User: The target is a type II toxin-antitoxin system RelE/ParE family toxin from bacteria.

Target sequence: MTSRVRFEDEADAEYRAAARWYEGRRTGLALEFFDAVDAAVRQIVDLPRAGAKVPRLPTSLPVRRIPVKRFPYHVVYLEESAAIRVLALAHDRRKPGYWKSRLP

Starting nanobody, numbered sequentially rather than by an antibody scheme: DVQLVESGGGLVQAGGSLRLSCAASGFTSNVYAEYWGRQAPGKGREWVSGIFPDLPPPAYASSVKGRFTISRDNAKNTLYLQMNNLKPEDTALYYCAKLTLNGEYRRYWGQGTQVTVSS

The predicted pose of the binder on its target:
Amino acid sequence: MTSRVRFEDEADAEYRAAARWYEGRRTGLALEFFDAVDAAVRQIVDLPRAGAKVPRLPTSLPVRRIPVKRFPYHVVYLEESAAIRVLALAHDRRKPGYWKSRLP
Amino acid sequence: DVQLVESGGGLVQAGGSLRLSCAASGFTSNVYAEYWGRQAPGKGREWVSGIFPDLPPPAYASSVKGRFTISRDNAKNTLYLQMNNLKPEDTALYYCAKLTLNGEYRRYWGQGTQVTVSS
Repeated sequence: MTSRVRFEDEADAEYRAAARWYEGRRTGLALEFFDAVDAAVRQIVDLPRAGAKVPRLPTSLPVRRIPVKRFPYHVVYLEESAAIRVLALAHDRRKPGYWKSRLP
Repeated sequence: DVQLVESGGGLVQAGGSLRLSCAASGFTSNVYAEYWGRQAPGKGREWVSGIFPDLPPPAYASSVKGRFTISRDNAKNTLYLQMNNLKPEDTALYYCAKLTLNGEYRRYWGQGTQVTVSS
């Protein structure tokens, strides 16, 4: 296990907000959301290049996105040498690229 | 080092009760979520019940709601699952899990404690 997964503060906030919203819609739905996000994160750790490349970014910033199954979210991430940085847990209806200000 | 150790499983007749415990140690980050899952033989893991410190009341899977109660003793750093009116369908390896978000995203699992409900 050489890669660590780190959520940017804004992505952490998005995760928590989504969980609260889903649990408010139906008891236990947040736990289903946690499992779906975890499956996406494990897919990233297992195969960091599995996510679709986000277009129109410098080649030095290979940002990728992977869908969260059953939920209208994507995990937006950047692979670094020692870690995978999660830039956003992005709702599909958010403006595309809204997280770009979070890039290094 | 981080440890989650489950106990309290065993063999019980249908209609009986058990109380599971999950003792936690070694956590250096704030735990975001704590929950119980289970895995029956030949099946995938499924969630059972969870607690979120900054969210609404504890959550329960529909199959256990009204029969199981999750609770936490902060002084002992221990998570509990009170299981009443047990059914053969509840037979599984029960494990606790914790999710961290502060600093590093990680999901921690215990080894599990077996619950077997005979008809």

All structures and effects on binding here are computed predictions, not measurements.

The first variant changes binder Phe52 to Pro in CDR2, where the ring lies against target Glu23, Leu31 and Phe34. What happens?

Advisor: Predicted affinity decreases sharply, and no reliable bound arrangement emerges. Proline probably cannot cover that largely hydrophobic patch, and it may distort the loop. The starting design remains the reference, the best design so far, on which each variant is built.

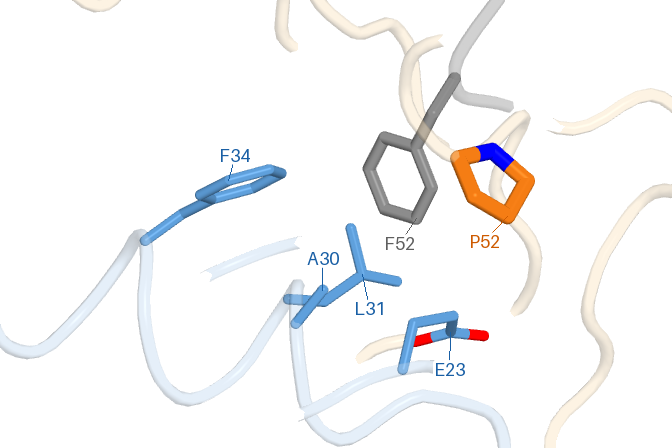
Binder Phe52 to Pro, with the old side chain gray, the new one orange, and target Glu23, Ala30, Leu31 and Phe34 blue. Here and below, any dashes link polar atoms that lie close in one sampled model; only those that persist from model to model count as bonds in the text.

User: What about Phe52 to Tyr at that same patch, with Gly50 to Asp? This CDR2 glycine only grazes target Leu31.

Advisor: Predicted affinity decreases. The binder sits differently, with Tyr52 against target Arg16 and Asp50 just reaching it. Added polarity may be unwelcome near target Leu31, though either edit could cause the shift.

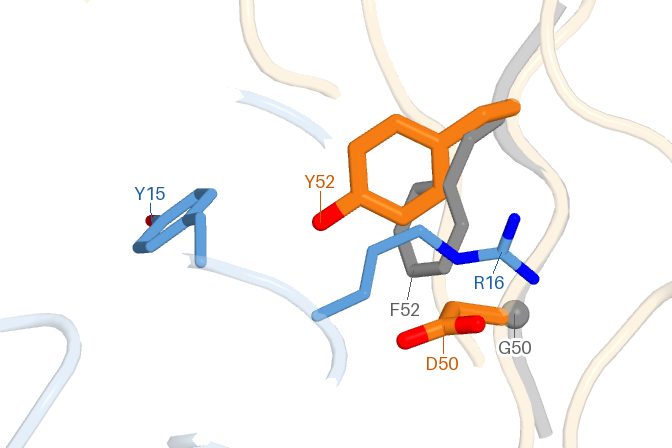
Binder Phe52 to Tyr and Gly50 to Asp near target Tyr15 and Arg16, with the old binder overlaid on the new pose.

User: Next are Tyr32 to Trp in CDR1 and Arg107 to Asn in CDR3. Tyr32 touches target Tyr15, Arg16 and Phe34, while Arg107 forms salt bridges with target Asp35 and Asp38.

Advisor: Predicted affinity is essentially unchanged, so neither edit is kept. Trp32 retains the old contacts and adds target Ala19, while Asn107 touches target Asp38 without either bridge. Binder Leu101 reaches target Arg16, and binder Arg45 nears the similarly charged target Arg42. Gains and losses may cancel, or both edits may matter little.

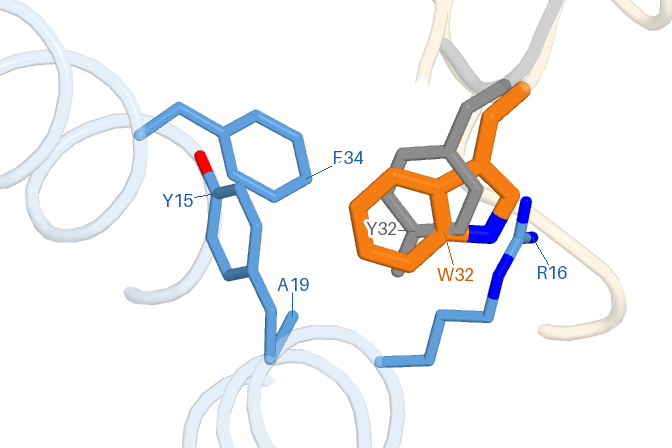
Binder Tyr32 to Trp beside target Tyr15, Arg16, Ala19 and Phe34.

User: Suppose the edit is Tyr32 to Asp, paired with Leu99 to Tyr in CDR3. Both original residues contact target Tyr15 and Phe34.

Advisor: There is a large decrease in predicted affinity, and the binder cannot be placed with confidence. Aspartate is probably a poor partner for those aromatic rings, and tyrosine may crowd the leucine's space, but their effects cannot be separated.

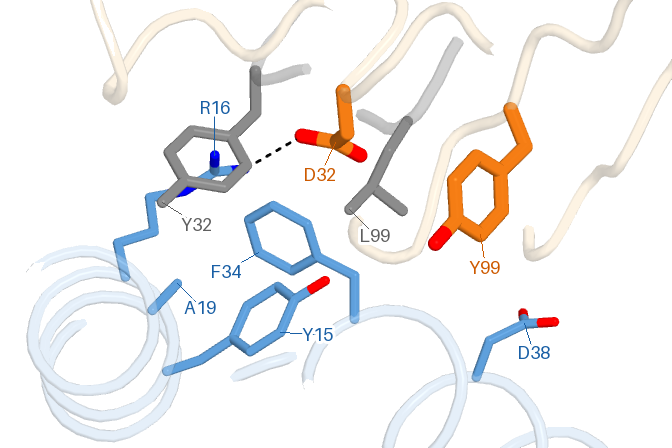
Binder Leu99 to Tyr and Tyr32 to Asp among target Tyr15, Arg16, Ala19, Phe34 and Asp38.

User: How about Pro56 to Tyr in CDR2 with Leu101 to Met in CDR3? The proline has no consistent target contact, and the leucine rests on target Tyr15.

Advisor: This pair decreases predicted affinity. Tyr56 finds no steady partner either, while Met101 touches target Phe7, Asp12 and Tyr15. The contacts do not explain the decline.

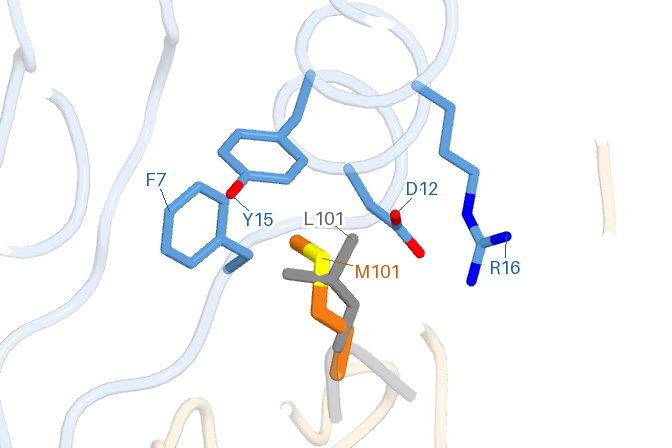
Binder Leu101 to Met with target Phe7, Asp12, Tyr15 and Arg16.

User: In CDR3, Tyr105 nestles among target Val5, Phe7, Tyr15 and Val41. It also hydrogen-bonds to target Asp38 and, backbone to backbone, to Val5. What does Tyr105 to Phe do?

Advisor: Predicted affinity decreases steeply, leaving no dependable model of the complex. Only the hydroxyl is removed, which suggests that its bond to target Asp38 is important for anchoring the ring.

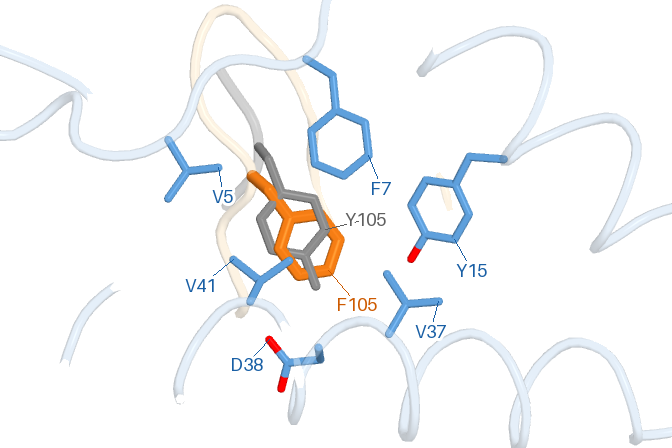
Binder Tyr105 to Phe amid target Val5, Phe7, Tyr15, Val37, Asp38 and Val41.

User: And Arg107 to Glu, reversing the charge that pairs with target Asp35 and Asp38?

Advisor: The reversal greatly decreases predicted affinity, and the binder's placement becomes uncertain. Since the variant containing Asn107 gives up the same bridges at no net cost, repulsion from the target's aspartates is the likelier cause.

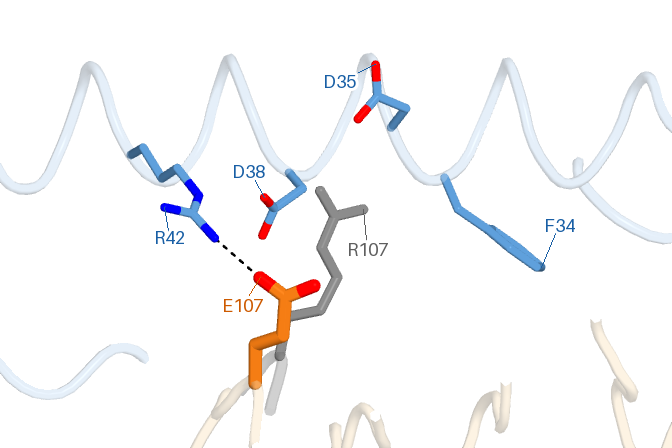
Binder Arg107 to Glu near target Phe34, Asp35, Asp38 and Arg42.

User: Another variant combines Leu99 to Trp with Tyr105 to Val. Leu99 meets target Tyr15 and Phe34, and Tyr105 links the target's Val5 and Phe7 strand to Asp38.

Advisor: Predicted affinity decreases markedly, with no trustworthy pose to inspect. Valine lacks both the ring and the hydroxyl, which could be enough to account for this, so the tryptophan's own effect is unknown.

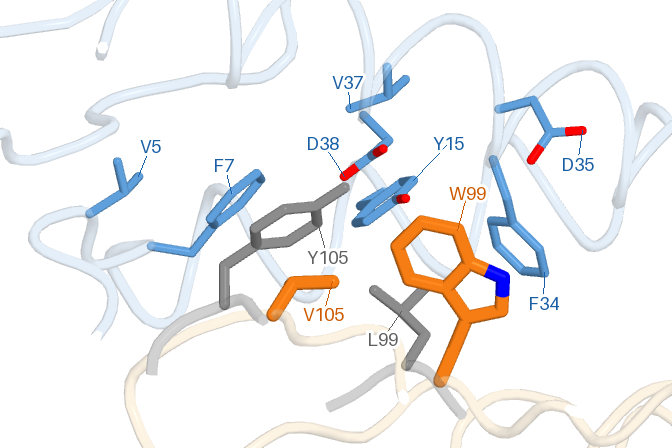
Binder Tyr105 to Val and Leu99 to Trp, with target residues including Val5, Phe7, Tyr15, Phe34 and Asp38.

User: What follows from Glu104 to Gln? This CDR3 glutamate lies along target Arg4 and forms a salt bridge with it.

Advisor: A decrease in predicted affinity follows. Gln104 still touches target Arg4, but the bridge is gone. The two side chains are similar in size, so the negative charge appears to be what helps.

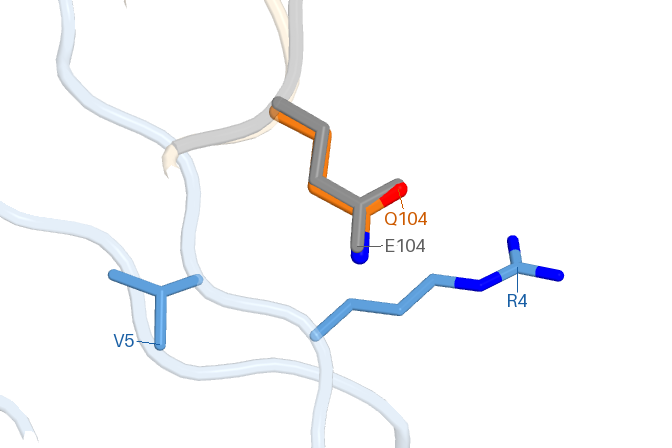
Binder Glu104 to Gln beside target Arg4 and Val5.

User: Leu55 in CDR2 leans on target Arg20. How does Leu55 to Gly fare?

Advisor: Predicted affinity decreases substantially. Gly55 hardly reaches target Arg20, and new contacts from binder Pro56 to that arginine and binder Leu101 to target Phe7 do not compensate. The leucine probably supplies useful nonpolar cover for the helix, and glycine may also loosen the loop.

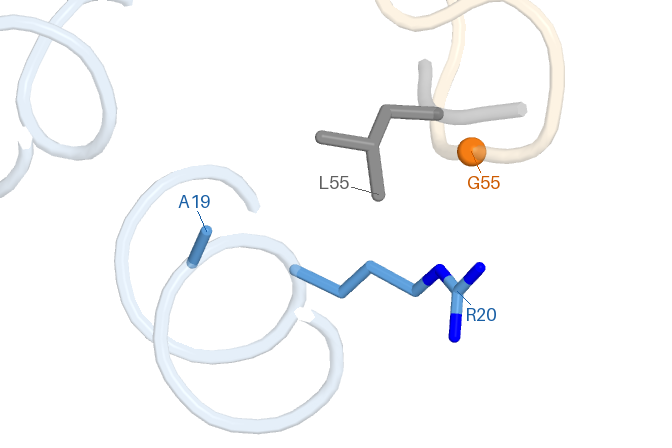
Binder Leu55 to Gly next to target Ala19 and Arg20.

User: What about Phe52 to Glu, replacing the ring that meets target Glu23, Leu31 and Phe34?

Advisor: The decrease in predicted affinity is large, and no convincing complex emerges. A carboxylate would probably be costly to bury against those hydrophobic residues, and target Glu23 could repel it.

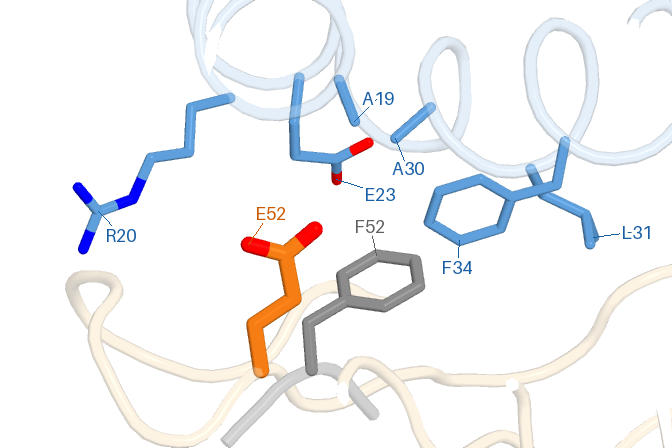
Binder Phe52 to Glu with target Ala19, Arg20, Glu23, Ala30, Leu31 and Phe34.

User: Binder Gly50 makes only glancing contact with target Leu31. What happens with Gly50 to Leu?

Advisor: Predicted affinity decreases. Leu50 settles against target Leu31, and binder Asn102 gains a hydrogen bond to target Asp9, but binder Phe52 loses its own contact with Leu31. The added bulk seems to compete with the ring for that surface.

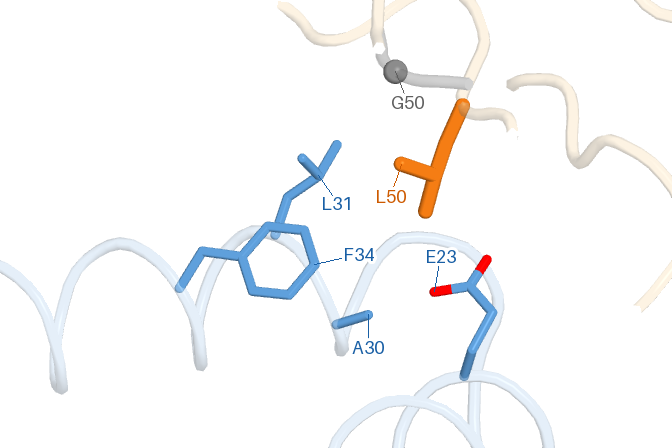
Binder Gly50 to Leu near target Glu23, Ala30, Leu31 and Phe34.

User: Now take Phe52 to Pro together with Glu104 to Asp. These alter the ring on the target's Leu31 and Phe34 patch and the salt bridge to target Arg4.

Advisor: Together they decrease predicted affinity severely, and the binding geometry is unresolved. The proline edit does this alone, so little can be learned about the shorter acid.

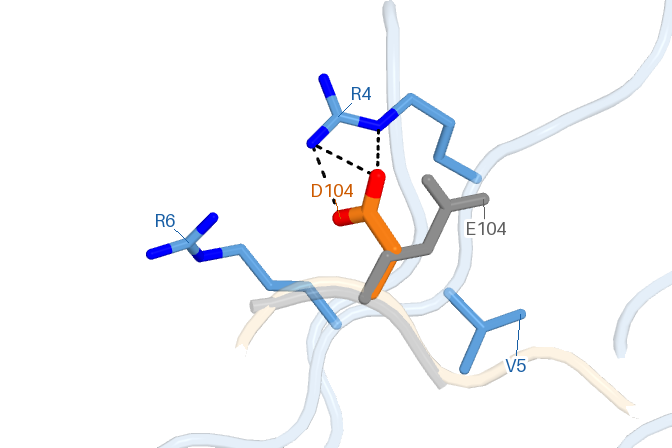
Binder Glu104 to Asp alongside target Arg4, Val5 and Arg6.

User: And Ala33 to Trp with Arg107 to Tyr? Ala33 in CDR1 touches target Phe34, and Arg107 pairs with target Asp35 and Asp38.

Advisor: Predicted affinity decreases strongly. Trp33 contacts target Ala19 and Phe34, while binder Tyr32 loses its hold on Phe34. Tyr107 hydrogen-bonds to target Asp35 and rests on Asp38. The bulky tryptophan may displace its neighbor, though neither edit is tested alone.

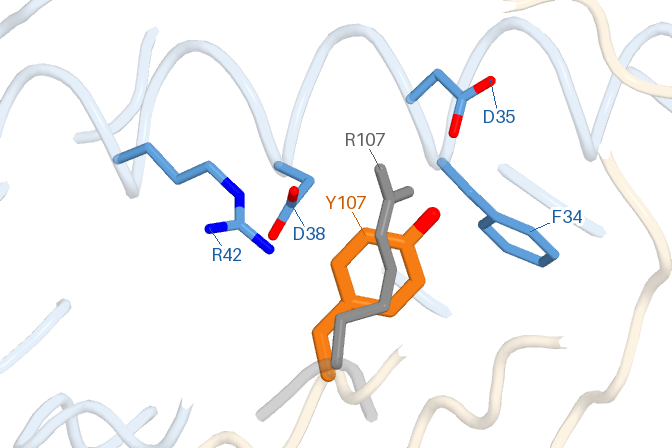
Binder Arg107 to Tyr facing target Phe34, Asp35, Asp38 and Arg42.

User: How about Pro53 to Glu with Arg107 to Leu? The CDR2 proline has no lasting target contact, while the arginine bridges to target Asp35 and Asp38.

Advisor: Predicted affinity increases, and this variant becomes the reference. Glu53 forms a salt bridge with target Arg16. Leu107 gives up the arginine's bridges but stays against target Asp38, which binder Tyr105 now also presses against. The new charge pair and closer packing plausibly outweigh the loss, but the credit belongs to the two edits jointly.

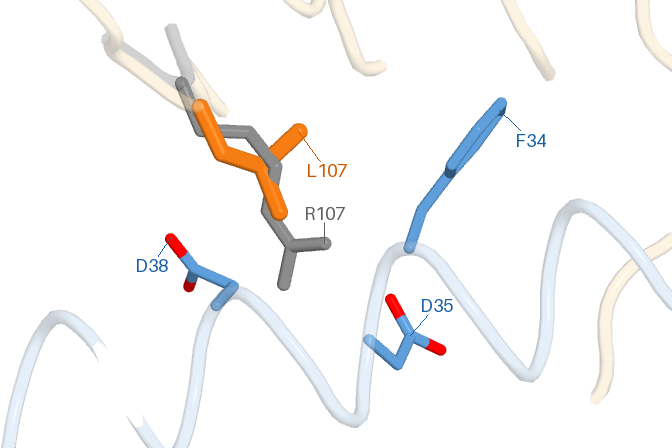
Binder Arg107 to Leu beside target Phe34, Asp35 and Asp38.

User: In this reference, Asn102 in CDR3 hydrogen-bonds through its backbone to target Asp12. What does Asn102 to Gly do?

Advisor: It increases predicted affinity, so Gly102 joins Glu53 and Leu107 in the reference. The backbone bond to target Asp12 persists, and the contacts offer no explanation for the gain. Glycine may let the loop turn with less strain.

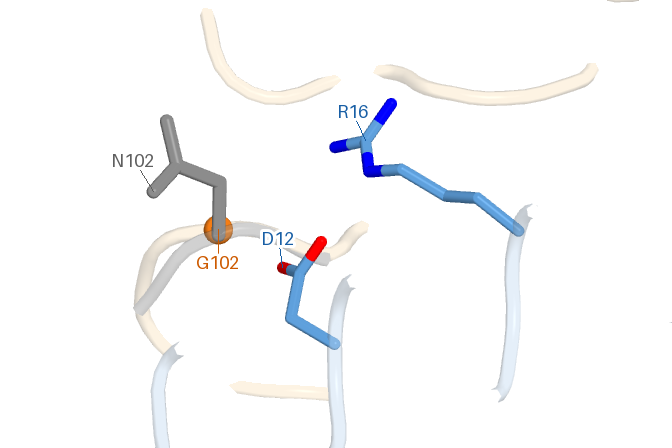
Binder Asn102 to Gly near target Asp12 and Arg16.

User: Next are Phe52 to Val and Leu101 to Trp. Phe52 now touches target Glu23, Ala30, Leu31 and Phe34, and Leu101 touches target Phe7, Asp12, Tyr15 and Arg16.

Advisor: Predicted affinity decreases by a wide margin. Of those target partners, Val52 keeps only Phe34, and Trp101 keeps Asp12 and Arg16. Binder Tyr105 gains contact with target Tyr15 but loses its hydrogen bond to Asp38, and binder Trp47 leaves target Thr27. Valine is probably too small, and tryptophan may shift CDR3.

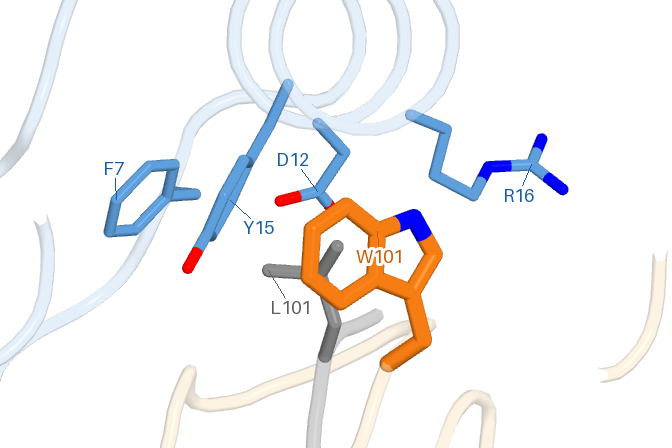
Binder Leu101 to Trp among target Phe7, Asp12, Tyr15 and Arg16.

User: What if Phe52 to Val comes with Tyr105 to Ile instead? In the reference, Tyr105 contacts target Val5, Phe7 and Val41, with hydrogen bonds to Asp38 and the Val5 backbone.

Advisor: Again predicted affinity decreases sharply. Val52 reaches only target Phe34, and Ile105 keeps just the backbone bond and target Phe7. Binder Tyr32 loses target Ala19, binder Leu101 loses target Phe7, and binder Asp54 no longer bridges to target Arg16. Shrinking both aromatic residues likely loosens the wider interface.

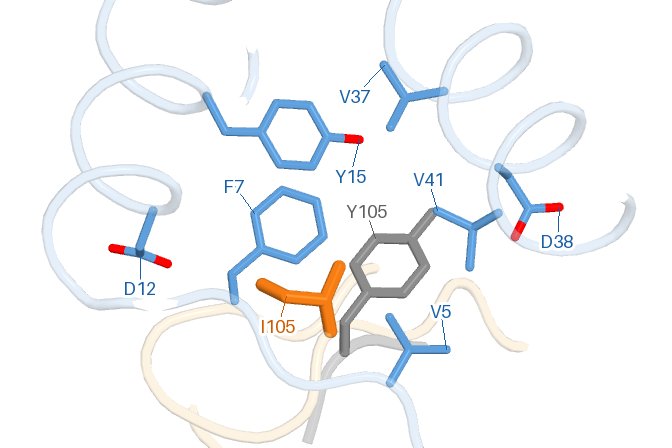
Binder Tyr105 to Ile, with target residues including Val5, Phe7, Tyr15, Asp38 and Val41.

User: And Leu55 to Ile with Leu107 to Ile? Leu55 lies against target Arg20 and Glu23, and Leu107 against target Asp38.

Advisor: The pair brings an increase in predicted affinity, and both edits enter the reference. The isoleucines keep those contacts, and Ile55 adds target Ala19. Meanwhile, binder Tyr35 loses a hydrogen bond to target Asp35, binder Asp54 its bridge to target Arg16, and binder Leu99 its contact with target Tyr15. Isoleucine's branching may fit these helices better, but the mixed contact changes do not settle the cause.

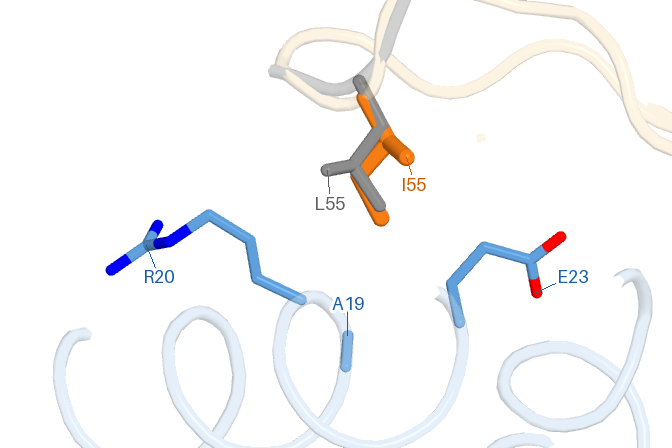
Binder Leu55 to Ile beside target Ala19, Arg20 and Glu23.

User: Which design is best overall?

Advisor: The current reference is, with a large increase in predicted affinity over the start. It carries Pro53 to Glu, Leu55 to Ile, Asn102 to Gly and Arg107 to Ile, and its interface is modelled with confidence.

Final sequence: DVQLVESGGGLVQAGGSLRLSCAASGFTSNVYAEYWGRQAPGKGREWVSGIFEDIPPPAYASSVKGRFTISRDNAKNTLYLQMNNLKPEDTALYYCAKLTLGGEYRIYWGQGTQVTVSS

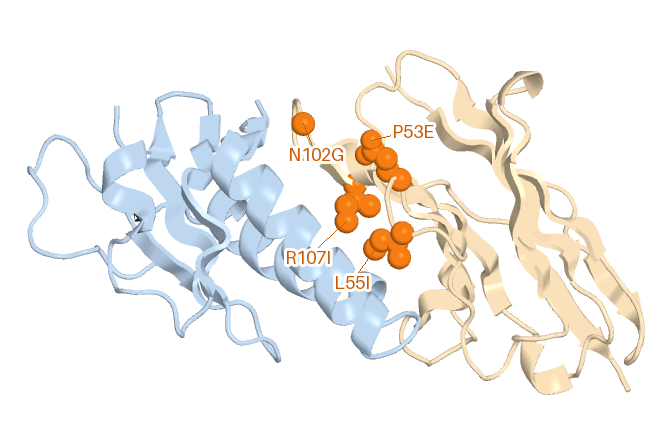
The whole final complex, with the target pale blue, the binder pale orange, and side chains that differ from the start as orange spheres.

User: What does this target want from a binder?

Advisor: The predictions favor two aromatic anchors on the binder. Phe52 covers the target's helical patch around Leu31 and Phe34. Tyr105 lies against the target's Val5 and Phe7 strand, with a hydroxyl for Asp38. Binder Tyr32, Ala33, Tyr35, Trp47, Leu99 and Leu101 complete the packing, though their individual contributions are not isolated.

Around that core, the favored binder has branched aliphatic side chains at 55 and 107, facing target Arg20 and Asp38 respectively, and glycine at 50 and 102. Acidic residues suit the target's arginines: binder Glu53 pairs with Arg16 and binder Asp54 with Arg20. Glu104 is preferred to glutamine beside target Arg4, although the final model shows contact there without a salt bridge.

The predictions argue against proline or an acid at binder position 52, removing the Tyr105 hydroxyl, stripping the side chain from 55, or adding bulk at 50. Position 107 does not need a positive charge, but a negative one is strongly disfavored. Large aromatics at 33, 99 and 101 also warrant caution, though that evidence comes only from paired edits.